# Side-chain swaps in a minibinder against a Xanthomonadales transmembrane protein

Target, a transmembrane protein from Xanthomonadales: MPAWLRALAWGAGALWTAPNTAIGLLIGSFGMLRGARVHFSRSEHALVFSRWPWGPGGAITFGNSIVHTGDSLDRRCPTYAHRAGRCVEPAVRLGDHERAHVLQYMALGPLFLPLYLLGGGISGRNRFERAADRYALTGRGWWPAQLPD

Starting minibinder, 74 residues: DDDLDFASPEERRDFRRFVRRMRNDPAARRREMMRAAGGNPFLAFFYMKMMMQHLDHGTPADLLRAYRWLKRFQ

Predicted starting complex, target first:
Amino acid sequence: MPAWLRALAWGAGALWTAPNTAIGLLIGSFGMLRGARVHFSRSEHALVFSRWPWGPGGAITFGNSIVHTGDSLDRRCPTYAHRAGRCVEPAVRLGDHERAHVLQYMALGPLFLPLYLLGGGISGRNRFERAADRYALTGRGWWPAQLPD
Amino acid sequence: DDDLDFASPEERRDFRRFVRRMRNDPAARRREMMRAAGGNPFLAFFYMKMMMQHLDHGTPADLLRAYRWLKRFQ
């Protein structure tokens, strides 16, 4: 794909999901009053707010923005199966999981959150979450229709 | 669990109950996040997504931190 066409596709996706990105930027920026920091991540295609000071911990993606409580998205995290002691899947990079959500947001734009909720609610069994874990494990399959049933 | 620095045996028991409840009771999870969010449904959504990240990908230390944070609102 030519470089200009790739740039156009990314720009269109970013515009399509811009309302979601605005939400993340607002919430992330509010954390900067309490020590959160911001940087652009080329690998996640997103503005990343780190050291966000509230909440139970963890990370959340809105469009082309990621808000997390830690210092780095390079942190390795166990999967649910690994945590249950089965050790059938290796730990995943947090940034890879969140990058899958960035791609999902760019594909679905304002429709992402309604479809996310229809895809299984806020749970680990949600099809979008399962696709993000598969993407983090394999480098492919961020789109939930590609999951085996 | 053995690596965690609990303040007391009671905290250890309550933490284990908390983790079990958060994993197995979506309504309780929602209520806890809404309480922490002060009734704001958008902030509760943020907290719910973050909490699910811990339940799926977090270490026991992450979950203990979340437990202690949530106790502030009880």
């Amino acid at each position: 794909m030519p470089a200009w066409l790739r740039a156009l596709a990314w720009g269109a996706g970013a515009l399509w999901t811009a309302p979601n990105t605005a939400i993340g930027l607002l919430i992330g920026s509010f954390g900067m009053l309490r020590g959160a920091r911001v940087h652009f991540s080329r690998s996640e295609h997103a503005l990343v707010f780190s050291r966000w000071p509230w909440g139970p911990g963890g990370a959340i993606t809105f469009g082309n923005s990621i808000v997390h409580t830690g210092d780095s998205l390079d942190r390795r995290c166990p999967t649910y199966a690994h945590r249950a002691g089965r050790c059938v899947e290796p730990a995943v990079r947090l940034g890879d999981h969140e990058r899958a959500h960035v791609l999902q947001y760019m594909a679905l734009g304002p429709l992402f959150l309604p479809l996310y909720l229809l895809g299984g609610g806020i749970s680990g069994r949600n099809r979008f979450e399962r696709a993000a874990d598969r993407y983090a494990l394999t480098g492919r399959g961020w789109w939930p229709a590609q999951l085996p049933d | 669990d053995d690596d965690l620095d609990f303040a007391s045996p009671e905290e250890r028991r309550d933490f284990r109950r908390f983790v079990r409840r958060m994993r197995n009771d979506p309504a309780a999870r929602r209520r806890e996040m809404m309480r922490a969010a002060g009734g704001n449904p958008f902030l509760a959504f943020f907290y719910m997504k973050m909490m699910m990240q811990h339940l799926d990908h977090g270490t026991p230390a992450d979950l203990l931190r979340a437990y202690r944070w949530l106790k502030r609102f009880q």

The target site includes a hydrophobic patch (I23, I27, I60, F62, I122), a glycine-rich loop from W52 to G58, and charged residues such as R75, E129 and D133. The binder meets it mainly with helices 3 and 4.

All structures and binding effects here are computed, not measured. Each mutant is compared with the reference, the best design so far.

## 1. What does W69L do in helix 4?

Binder W69 lies against target G55 and P56. With leucine, predicted binding is reduced. The mutant cannot be placed reliably on the target, so lost loop coverage is only a tentative explanation.

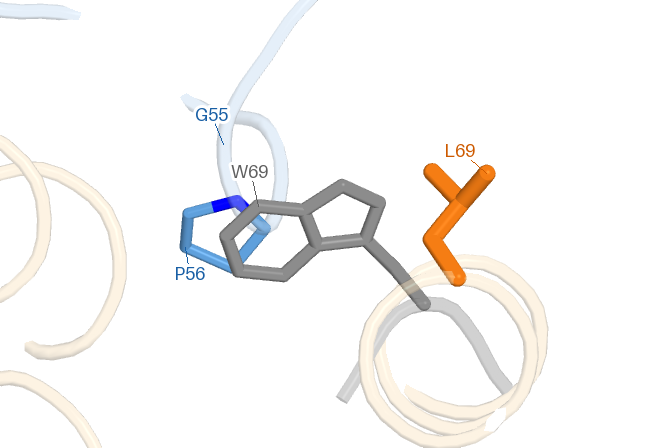
W69L overlaid on the starting pose near target G55 and P56, with the old side chain gray, the new one orange and target residues blue. Throughout, dashed lines are the polar contacts of just the one model drawn; some don't hold up in repeat predictions, and the text doesn't count them.

## 2. How does Q53S fare in helix 3?

Binder Q53 rests on target G58. The swap is predicted to strengthen binding, and this mutant becomes the reference. Serine keeps that contact and hydrogen-bonds to the backbone of target A59, which may seat the helix better.

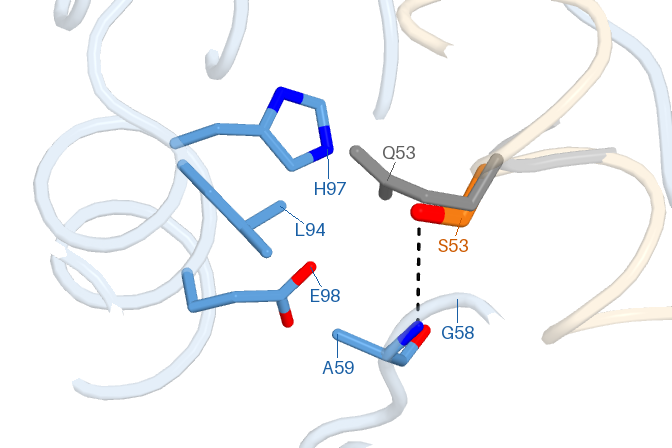
Q53S beside target G58, A59 and L94.

## 3. What follows from G58D in a binder loop?

The binder's G58 makes a backbone hydrogen bond to target H82. The mutant is expected to be a weaker binder. Aspartate forms a salt bridge with target R75, but binder S53 and H54 lose hydrogen bonds to the target backbone. Glycine's flexibility may matter more than the added charge pair.

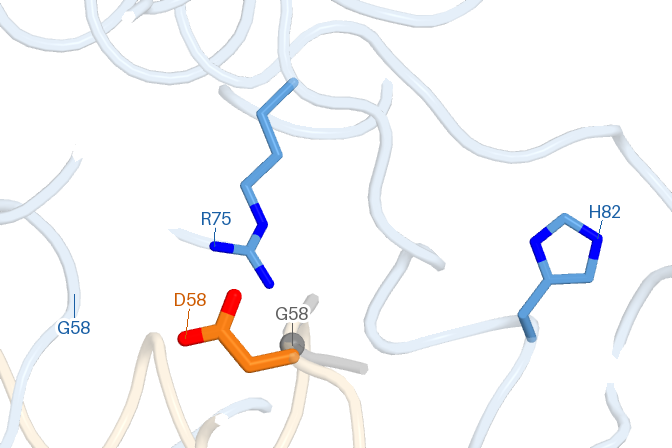
Binder G58D with target G58, R75 and H82.

## 4. How does S53Y compare?

Binder S53 touches target G58 and bonds to the A59 backbone. Predicted binding is essentially unchanged, so serine stays. Tyrosine reaches target V92 and L94 and bonds to their backbone, while binder M50 and H54 lose some loop contacts. These changes may cancel, and small size does not appear essential here.

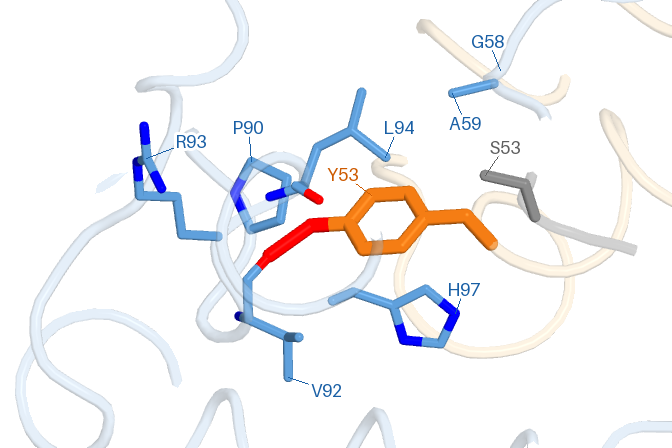
S53Y among target G58, A59, V92 and L94.

## 5. What happens at the hydrophobic patch with F46I?

Binder F46, in helix 3, contacts target I27, W52, I60, F62 and V67. Predicted binding is greatly improved, and the swap is carried forward. Isoleucine retains target I27, I60 and F62, while binder F42 gains target I23 and F62, and binder F45 gains target I60. The smaller side chain probably lets its aromatic neighbors settle onto the patch.

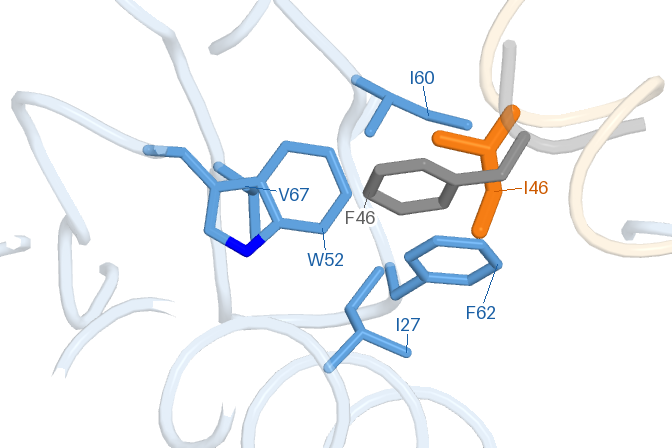
F46I with target I27, W52, I60, F62 and V67.

## 6. What does W69L do in the current reference?

Binder W69 still covers target G55 and P56. Here leucine is predicted to weaken binding sharply. It reaches only G55, and binder M50 also loses target P56, suggesting that uncovering this proline is costly.

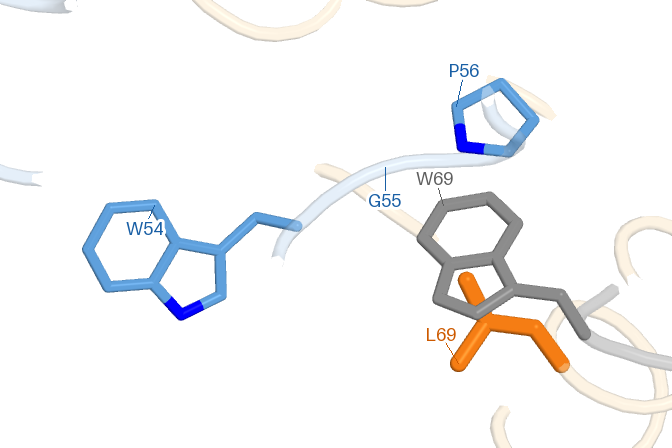
W69L beside target W54, G55 and P56.

## 7. How does another aromatic ring fare, in W69F?

The swap replaces the binder's indole ring over target G55 and P56. It is predicted to be deleterious. Phenylalanine touches both residues, but its smaller ring may cover them less fully. Binder F45 also loses target I60.

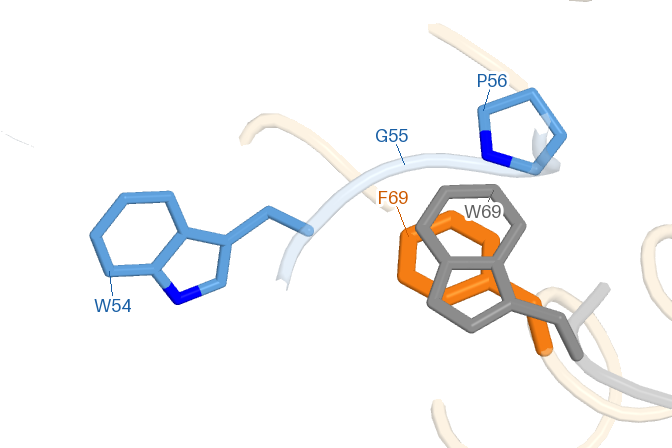
W69F near target W54, G55 and P56.

## 8. What is the effect of D62A?

Binder D62, in helix 4, forms a salt bridge with target R75. Predicted binding is reduced. Alanine makes no lasting target contact and nothing else shifts, so the missing charge pair is the likely cause.

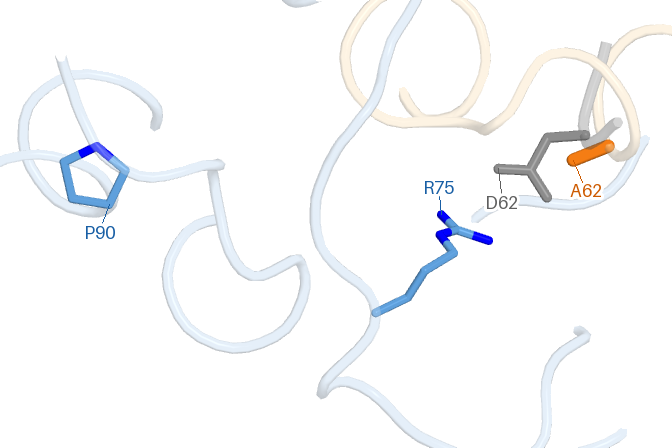
D62A with target R75 and P90.

## 9. What does Y47L change?

From helix 3, binder Y47 spans target W52, W54, G55 and P56. A weaker binder is expected. Leucine keeps only P56, and gains elsewhere apparently cannot replace a broad ring lying along the loop.

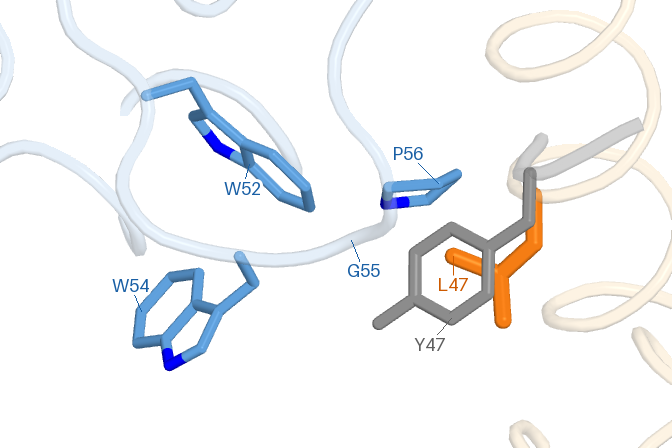
Y47L against target W52, W54, G55 and P56.

## 10. How does a flexible side chain fare, in W69M?

Binder W69 offers target G55 and P56 a rigid, flat face. Methionine is predicted to weaken binding. It contacts both, but binder M50 loses target P56, and binder F42 and F45 lose target F62. Tryptophan may help position the wider interface.

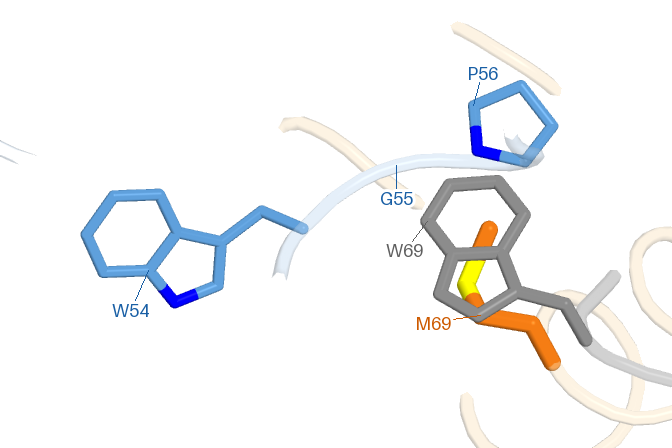
W69M beside target W54, G55 and P56.

## 11. What comes of M48F?

Binder M48, in helix 3, leans on target I122. The swap is predicted to be deleterious. Phenylalanine still touches I122, and binder F42 gains target I27, so the contacts do not explain the result.

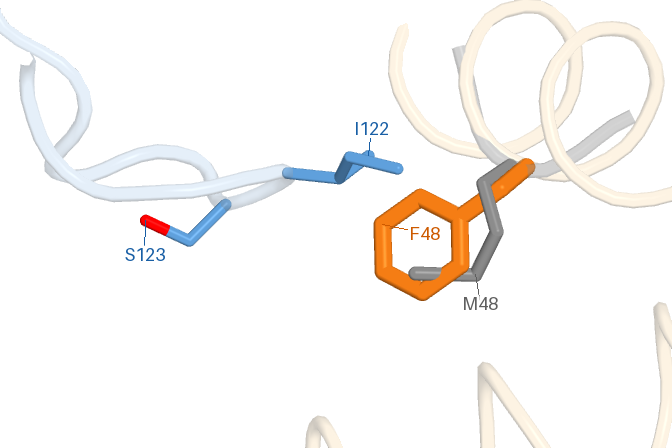
M48F near target I122 and S123.

## 12. What happens with S53P?

In this reference, binder S53 only grazes target G58, A59 and L94. With proline, predicted binding is reduced. It brushes target L94, H97 and E98, and binder H54 loses its hydrogen bond to target P56. Lacking a backbone amide hydrogen, proline probably disturbs helix 3.

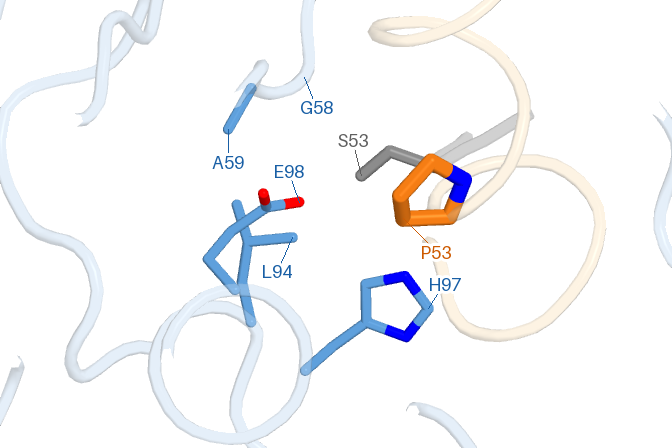
S53P among target G58, A59, L94, H97 and E98.

## 13. What does A27E do in helix 2?

Binder A27 has no persistent contact with the target. The swap is predicted to be neutral and is not kept. Glutamate makes none either, so its charge is probably too distant to matter.

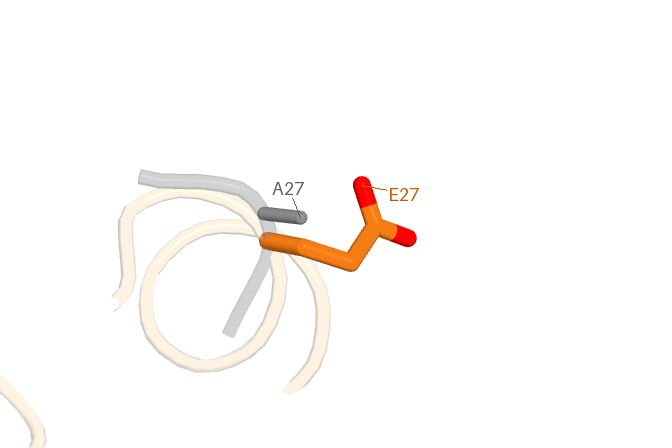
A27E, with no target residue close enough to draw.

## 14. How does R30Y compare?

Binder R30, also in helix 2, makes no stable target contact. Predicted binding is about unchanged, and arginine stays. Tyrosine likewise remains off the interface, which plausibly explains the tolerance.

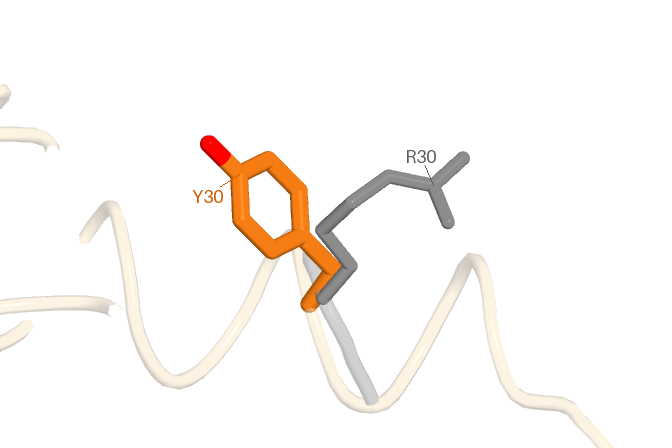
R30Y, with no target residue within drawing range.

## 15. What is the effect of a charge, in W69D?

Binder W69 presents a largely nonpolar surface to target G55 and P56. The mutant is expected to be a much weaker binder. Aspartate makes only glancing contact with G55. A short, charged side chain seems poorly suited to covering the proline ring.

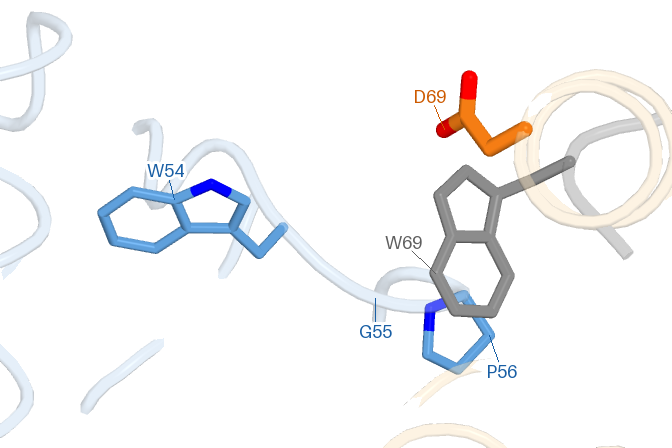
W69D near target W54, G55 and P56.

## 16. What follows from H54V?

Binder H54, in helix 3, touches target G57 and hydrogen-bonds to the backbone of target P56 and G58. The swap is predicted to be beneficial and joins the reference. Valine keeps only the G57 contact, but binder S53 and W69 now bond to the backbone of target A59 and G55, respectively. A compact residue may let the loop fit better against the binder.

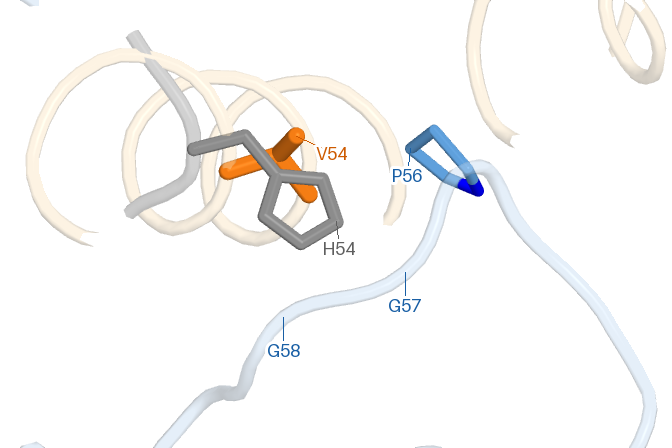
H54V with target P56, G57 and G58.

## 17. What does K49I change?

Binder K49, in helix 3, lies along target I60, Y116 and I122 and forms a salt bridge with E129. Predicted binding is roughly unchanged, so lysine stays. Isoleucine keeps the packing without the charge pair, suggesting that nonpolar contact supplies much of this position's value.

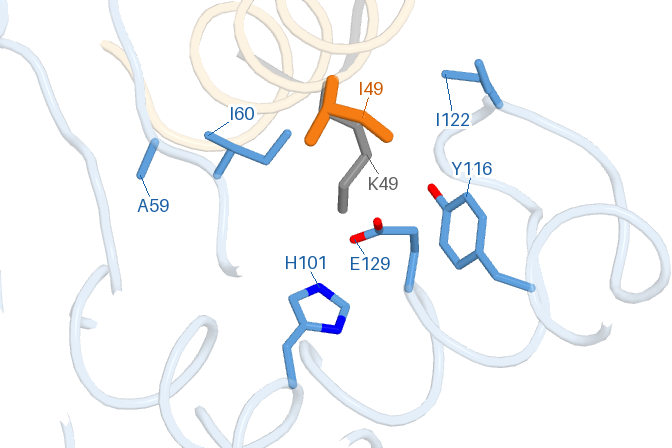
K49I among target I60, Y116, I122 and E129.

## Which design ranks highest?

The best design carries F46I + Q53S + H54V. Its interface is modelled with confidence, and its predicted binding is greatly improved over the start.

Its sequence: DDDLDFASPEERRDFRRFVRRMRNDPAARRREMMRAAGGNPFLAFIYMKMMMSVLDHGTPADLLRAYRWLKRFQ

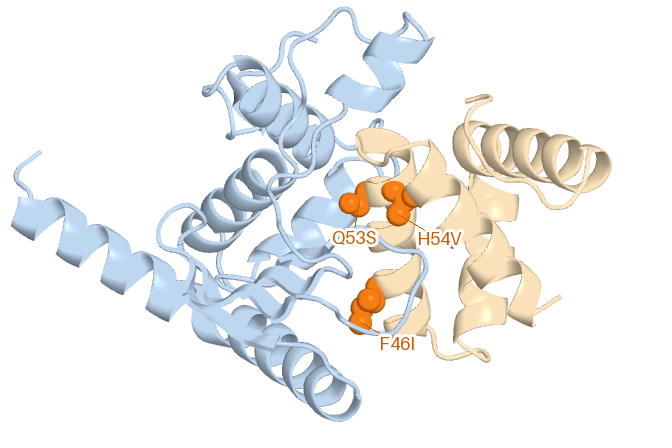
The final complex, with the target pale blue, the binder pale orange and the side chains of F46I + Q53S + H54V as orange spheres.

## What does this target want from a binder?

At the hydrophobic patch, the predictions favor isoleucine over phenylalanine at binder position 46, alongside F42 and F45. Near target I122, they prefer methionine to phenylalanine at binder position 48 and accept either lysine or isoleucine at 49.

Along the target's glycine-rich loop, they favor the broad aromatic rings of binder Y47 and W69, with a compact valine at 54. Binder position 53 suits serine or tyrosine, both able to hydrogen-bond to the target backbone, and an acidic residue at 62 pairs with target R75.

The predictions argue against replacing binder W69, especially with leucine or aspartate, and against leucine at 47, proline at 53, aspartate for the loop glycine at 58, or removing the charge at 62. The helix 2 swaps, away from the interface, make little predicted difference.